# Antibody substitutions against a Clostridium helix-turn-helix protein

The target was a helix-turn-helix protein from Clostridium: MLKMKLHIRLAEKRLTQKELAQITGIRLATISGYCNDNFKMISKEHLEILCKFFKCKISDLLEYEED

The starting antibody Fv, with heavy (HC) and light (LC) chains each numbered sequentially: VH: QVQLVQSGAEVKKPGASVKVSCKAFGYTDSLLGIHWVRQAPGQGLEWVGWIVLGVGQTNYAQKFQGRVTMTRDTSISTAYMELSRLRSDDTAVYYCARSLRIMAGFDIWGQGTMVTVSS VL: DIQMTQSPSSVSASVGDRVTIACRASESVSDYLNWYQQRPGKAPQLLIYAASNLYSGVPSRFSGSGSGTDFTLTINSLQPEDFATYYCQQTRLLTATFGGGTKLEIK

Predicted structure:
Amino acid sequence: MLKMKLHIRLAEKRLTQKELAQITGIRLATISGYCNDNFKMISKEHLEILCKFFKCKISDLLEYEED
Amino acid sequence: QVQLVQSGAEVKKPGASVKVSCKAFGYTDSLLGIHWVRQAPGQGLEWVGWIVLGVGQTNYAQKFQGRVTMTRDTSISTAYMELSRLRSDDTAVYYCARSLRIMAGFDIWGQGTMVTVSS
Amino acid sequence: DIQMTQSPSSVSASVGDRVTIACRASESVSDYLNWYQQRPGKAPQLLIYAASNLYSGVPSRFSGSGSGTDFTLTINSLQPEDFATYYCQQTRLLTATFGGGTKLEIK
Repeated sequence: MLKMKLHIRLAEKRLTQKELAQITGIRLATISGYCNDNFKMISKEHLEILCKFFKCKISDLLEYEED
Repeated sequence: QVQLVQSGAEVKKPGASVKVSCKAFGYTDSLLGIHWVRQAPGQGLEWVGWIVLGVGQTNYAQKFQGRVTMTRDTSISTAYMELSRLRSDDTAVYYCARSLRIMAGFDIWGQGTMVTVSS
Repeated sequence: DIQMTQSPSSVSASVGDRVTIACRASESVSDYLNWYQQRPGKAPQLLIYAASNLYSGVPSRFSGSGSGTDFTLTINSLQPEDFATYYCQQTRLLTATFGGGTKLEIK
């Protein structure tokens, strides 16, 4: 299963989805989709922004767990 | 209505550190992105980095990584930039500037702080 | 490293002229491109954000165009107060890079 871990990064920084949207300019609906595993595609640009903002690796945002 | 007011001019010797302050007045959002930009005499603008006041998250230009530290005191709506191991080519006017989002334009600028590094 | 190249480095023009300043990015910055005016001894002031949007209070004689790598600032009907240096700036991916500046001299 591919898991998006943006909600964990938000919790660590005590940031809401709305606050992250305001800071980065990424649409709130898109951030909500990432946090709730409600997406089929992930923007390359968004991954770069989020990794830079949180000072994290891609593996801190995405995890593939084998069944 | 938002105004950024910076600390006064500094004269430093090579090897020292300088800490410049930037106080936000007026209607101030806790998610304010504060950028630091410098301009050497007769030269162009050079971005140093940003801090998000409410969160404390930072990003520095590669050139300044390891020499710059940006901090804040949210109780007084103030951002700080500290530059260490000063060299003569760090002589510049240092501006703080705000953006509503960290990738947005810088719409409010401080007056600038002259930092002179001379032996 | 996104490099921003402005041209020309300086331009002389008369009141009433149309002036065009170019800015080129070494790689696409989408529309994360801003323009600033800096008068001598003053802090820069935002003119244009997101490539083409006029900042509040900026006269309509200023306009910006372009996307990706090639951008233009145009000043229609140059006024005496437009004597200044103009900078482009990219802000893509949480970094910023300024162009080298264009000094506008009015003759």

All structures and effects here were computed, so each outcome reflects a prediction and not an assay.

## The CDR3 loops and the edge of CDR-H2

The first mutant combined HC R101L, LC Y32D and LC R92Q, and its predicted binding was far worse than that of the parent, the best design so far. HC Arg101 had rested against target Gln22, while LC Tyr32 and LC Arg92 had grazed target Glu45. An aspartate near that glutamate may have been repelled, but the mutant could not be placed reliably, and no single substitution could be blamed.

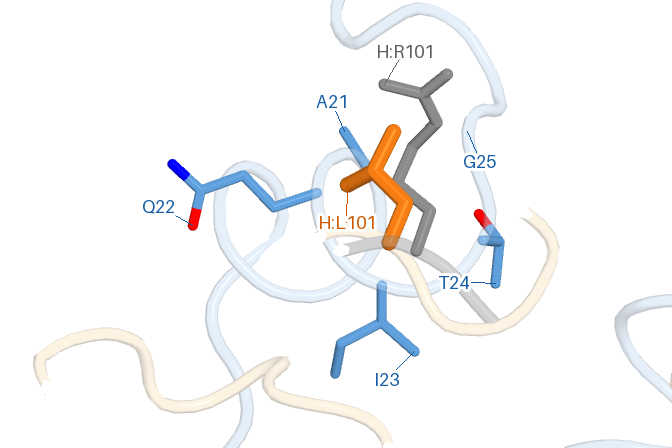
HC R101L laid onto the parent's pose near target Gln22 and Ile23, with the old side chain gray, the new one orange and target residues blue. Dashes in these pictures mark polar contacts in a single prediction; the discussion ignores those that don't recur across predictions.

With HC T58E, the modelled grip was neither tighter nor looser. The backbone hydrogen bond to target Lys55 persisted, and the side-chain hydrogen bond became a salt bridge. The cost of desolvating the charges may have offset their attraction, and the parent kept its threonine.

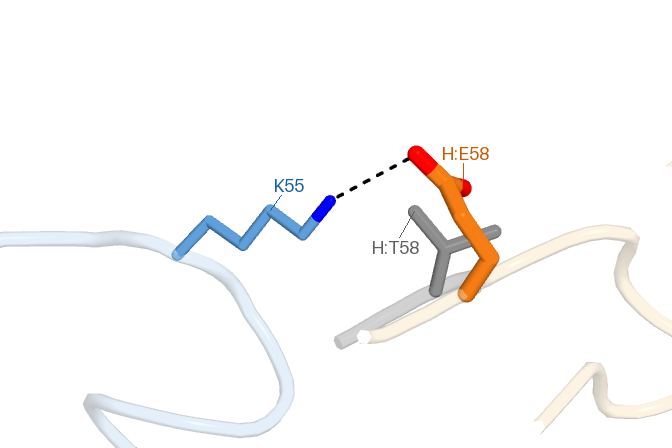
HC T58E beside target Lys55.

Given LC L93R, the mutant was expected to fall far short of the parent. The leucine had packed against target Glu48 and Lys52, with a backbone hydrogen bond to the latter. Arginine yielded no dependable pose, suggesting that nonpolar contact with those side-chain stems suited the site better than a charge.

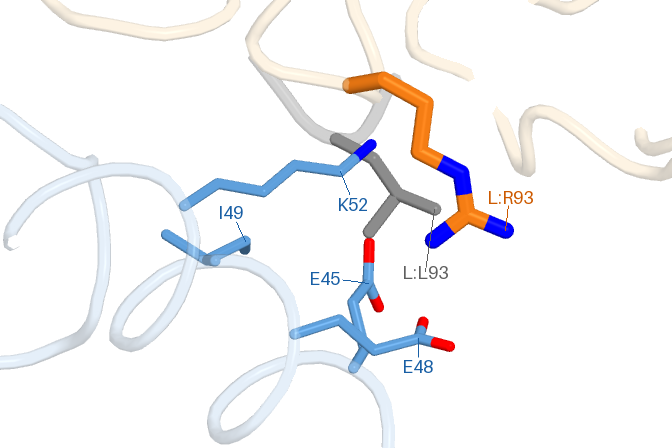
LC L93R laid onto the parent's pose near target Glu48 and Lys52.

Once HC L31A, HC I102A and LC L93Y were introduced, the antibody was predicted to bind far more loosely. HC Leu31 had covered target Glu19, Gln22 and Ile23, and HC Ile102 had contacted target Ile23 and Phe53. The alanines removed nonpolar surface while tyrosine added bulk, but these effects were inseparable, and the new pose was uncertain.

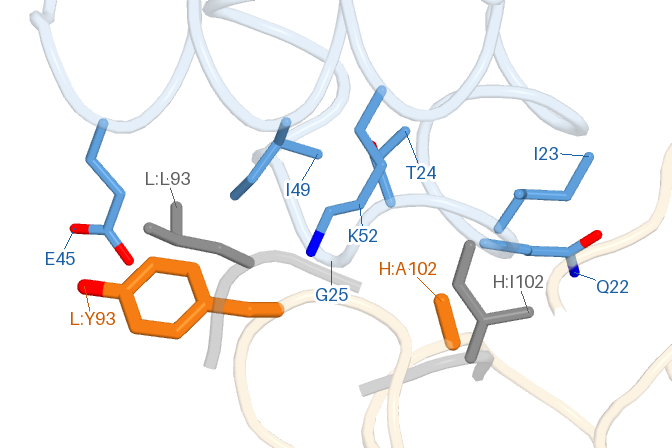
LC L93Y and HC I102A with target Ile23, Ile49 and Lys52.

For HC I102R alone, the computed verdict was worse binding. Besides packing on target Ile23 and Phe53, the isoleucine had shared a backbone-to-backbone hydrogen bond with Ile23. No convincing complex emerged with arginine, whose charge was probably costly to bury against this hydrophobic patch.

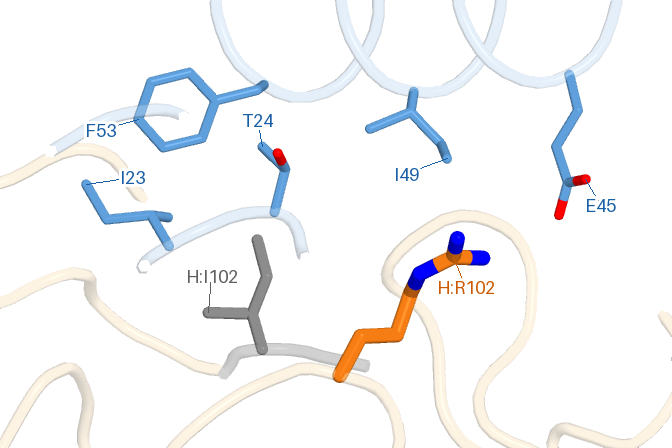
HC I102R laid onto the parent's pose near target Ile23, Ile49 and Phe53.

The HC R101M mutant's predicted grip was far looser than before. Methionine kept a long, flexible side chain but, like the earlier leucine, lacked the guanidinium group and gave no reliable pose. Arginine's packing on target Gln22 hardly explained so large a loss; its charge, or a role in shaping the loop, may have mattered.

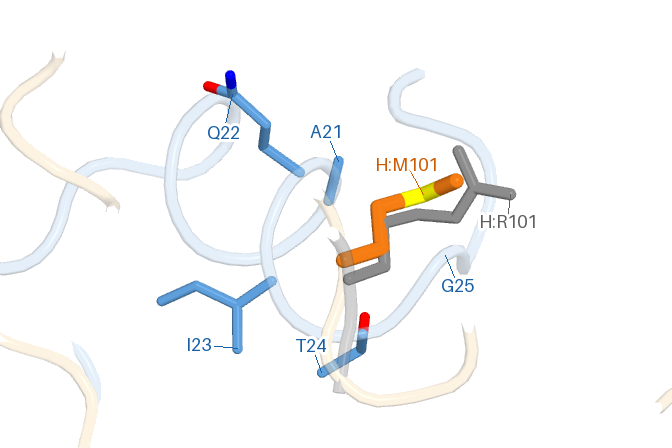
HC R101M beside target Gln22 and Ile23.

With LC L94S, the antibody was expected to bind much less well than the parent. The leucine had lain against target Ile49, Lys52 and Phe53, and the mutant had no trustworthy pose. Small, polar serine presumably could not cover that largely nonpolar surface.

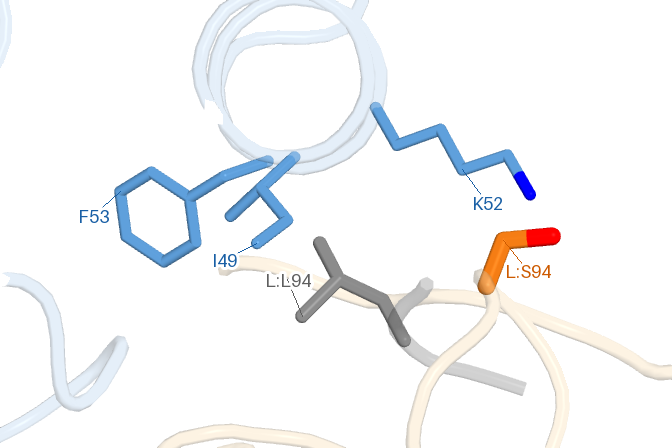
LC L94S laid onto the parent's pose near target Ile49, Lys52 and Phe53.

## The heavy chain at target Glu19 and Ile23

Once HC G54K was in place, the antibody was predicted to bind more tightly. Glycine had made no lasting target contact, whereas lysine packed against target Glu19 and formed a salt bridge with it. This pairing apparently outweighed the loss of LC Leu93 packing on target Lys52, and the mutant became the parent.

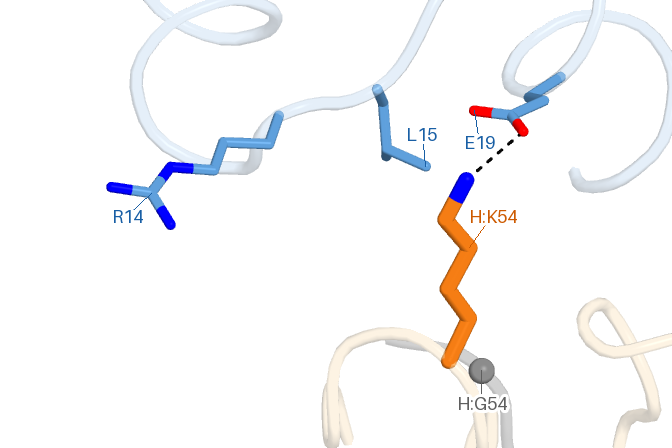
HC G54K with target Arg14, Leu15 and Glu19.

The computed verdict on HC I102L was improved binding, and it too was carried forward. Leucine kept the backbone hydrogen bond to target Ile23 and the packing on Ile23 and Phe53, so the contacts did not explain the gain. Moving the branch away from the backbone may have eased the fit.

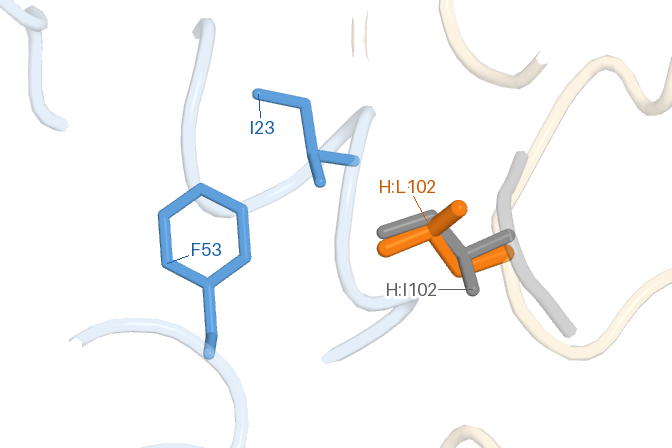
HC I102L with target Ile23 and Phe53.

## CDR-L3 and the surrounding loops

With HC L32I, LC R92A and LC L94V together, the modelled grip loosened. HC Ile32 lost leucine's contact with target Gln22, and LC Ala92 no longer brushed target Glu45, although LC Tyr32 now packed there. LC Val94 reached target Lys52 but not Ile49 or Phe53, and LC Leu93 lost its backbone hydrogen bond to Lys52. Valine's shorter reach was a plausible cause, but was not tested alone.

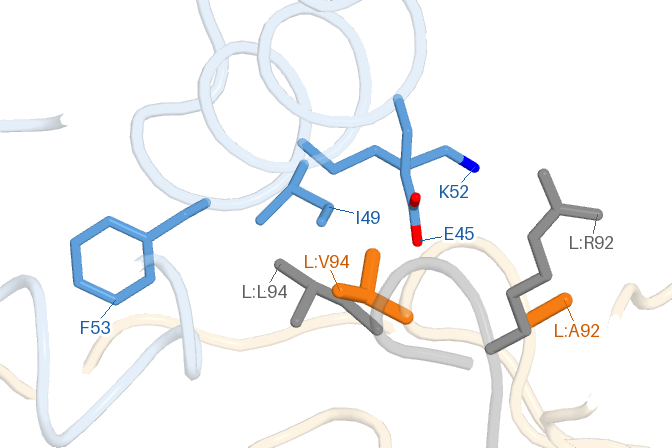
LC L94V and LC R92A with target Glu45, Ile49, Lys52 and Phe53.

Given LC L94F, the mutant was expected to fall short of the parent. Phenylalanine retained leucine's partners, and LC Arg92 gained a salt bridge with target Glu48. However, hydrogen bonds from the HC Thr58 side chain to target Lys55 and from the LC Leu93 backbone to target Lys52 disappeared. The larger ring may have nudged these partners apart.

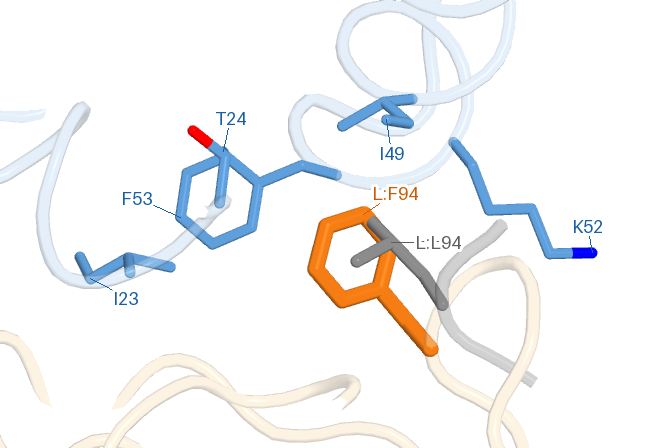
LC L94F with target Ile49, Lys52 and Phe53.

Once HC L32F, LC R92S and LC T95S were introduced, predicted binding tightened, and all three entered the parent. HC Phe32 traded packing on target Gln22 for a glancing contact with Ile23, LC Ser92 lost a faint contact with target Glu45, and LC Ser95 still grazed target Lys52. Elsewhere, HC Gln57 gained packing on target Lys13, while HC Thr58 lost its backbone hydrogen bond to target Lys55. These shifts neither clearly explained the gain nor singled out one substitution.

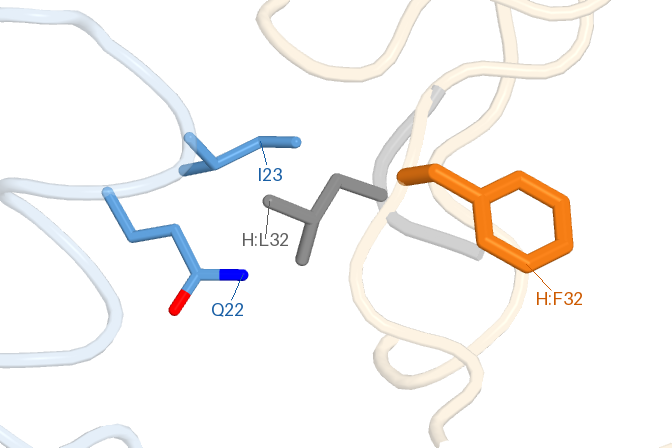
HC L32F beside target Gln22 and Ile23.

For LC Y32K, the predicted verdict was weaker binding. Neither side chain touched the target steadily, so the effect was probably indirect. HC Thr58 regained its backbone hydrogen bond, but packing was lost between HC Leu31 and target Gln22, HC Gln57 and target Lys13, and LC Leu93 and target Glu45. The tyrosine may have supported neighbouring loops.

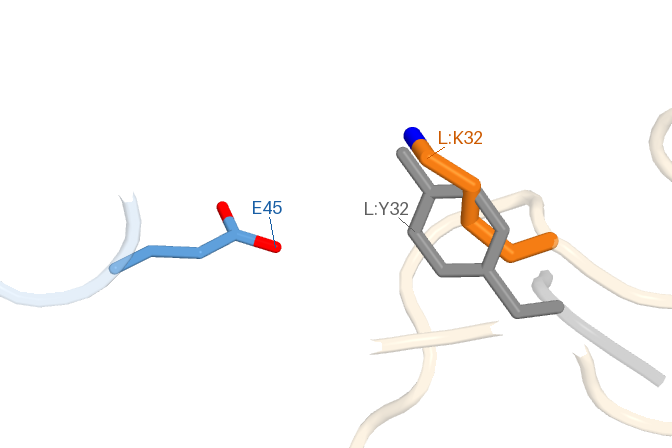
LC Y32K with target Glu45.

The mutant carrying HC Q57Y, LC L94E and LC S95D had a looser modelled grip and a different pose. HC Tyr57 packed on target Leu15, Ile23 and Phe53 but lacked glutamine's hydrogen bonds to Lys13 and the Phe53 backbone. LC Glu94 touched only target Phe53, while LC Asp95 formed a salt bridge with target Lys55. The new contacts apparently did not repay the combined losses.

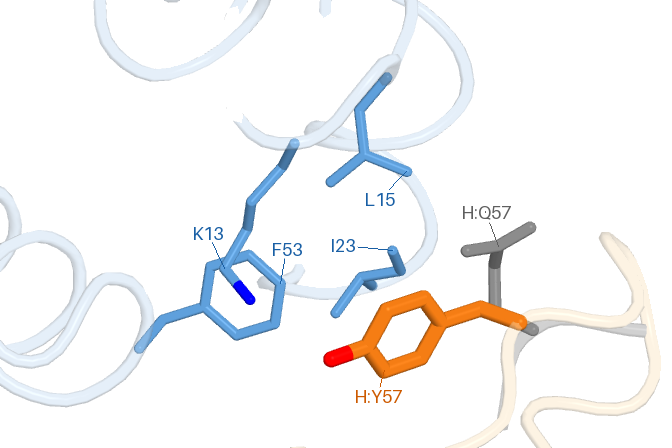
HC Q57Y near target Lys13, Leu15, Ile23 and Phe53, with the parent laid onto the new pose.

Given LC S95T, the mutant was expected to roughly equal the parent, which kept its serine. Both side chains only skimmed target Lys52. This reversion suggested that the earlier three-substitution gain owed more to HC L32F, LC R92S or both.

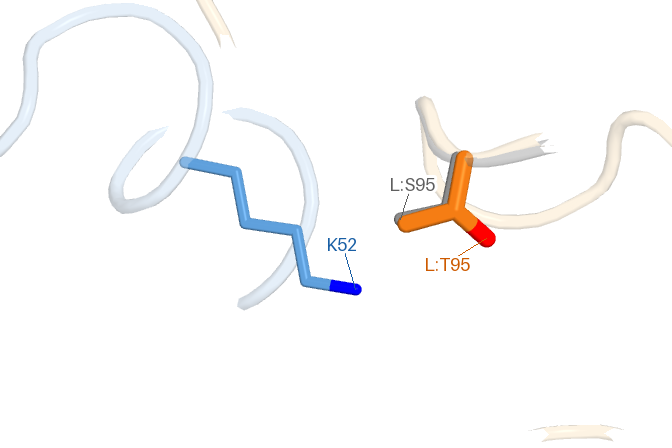
LC S95T beside target Lys52.

With HC L31Y, HC M103S and LC L93K in place, the antibody was predicted to bind far more loosely. HC Leu31 had packed on target Glu19, Gln22 and Ile23, HC Met103 on target Ile49, and LC Leu93 on target Glu45 and Glu48. Making these aliphatic side chains bulkier, smaller or charged probably disrupted packing, but no credible pose emerged, and their separate roles stayed unknown.

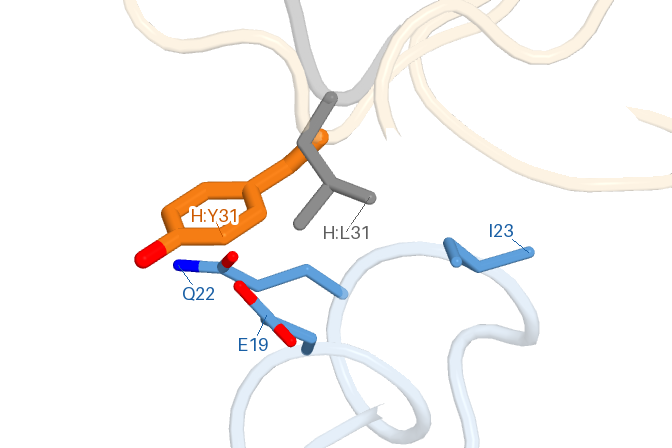
HC L31Y with target Glu19, Gln22 and Ile23.

## The interface as a whole

The best design carried HC L32F, HC G54K, HC I102L, LC R92S and LC T95S: VH: QVQLVQSGAEVKKPGASVKVSCKAFGYTDSLFGIHWVRQAPGQGLEWVGWIVLKVGQTNYAQKFQGRVTMTRDTSISTAYMELSRLRSDDTAVYYCARSLRLMAGFDIWGQGTMVTVSS VL: DIQMTQSPSSVSASVGDRVTIACRASESVSDYLNWYQQRPGKAPQLLIYAASNLYSGVPSRFSGSGSGTDFTLTINSLQPEDFATYYCQQTSLLSATFGGGTKLEIK

Its predicted binding was far better than that of the starting antibody, and its interface was modelled with moderate confidence.

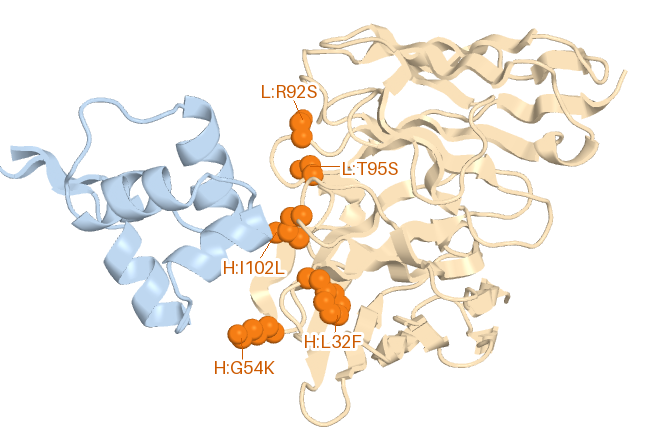
The whole final complex, with the target pale blue, the antibody pale orange and side chains that differ from the start as orange spheres.

The predictions favored medium-sized aliphatic side chains over target Ile23, Ile49 and Phe53. Leucine was the best residue tried at both HC 102 and LC 94, with further packing supplied by HC Leu31, HC Trp50, HC Val52, HC Val55, HC Met103 and LC Leu93. Around that core, the favored design paired HC Lys54 with target Glu19, HC Gln57 with target Lys13 and the Phe53 backbone, and HC Thr58 with target Lys55. Glutamate served about equally at HC 58, as did threonine at LC 95.

The predictions also favored keeping HC Arg101 and LC Tyr32, despite their sparse contacts. They disfavored arginine at HC 102 or LC 93, and either a small polar or a large aromatic side chain at LC 94.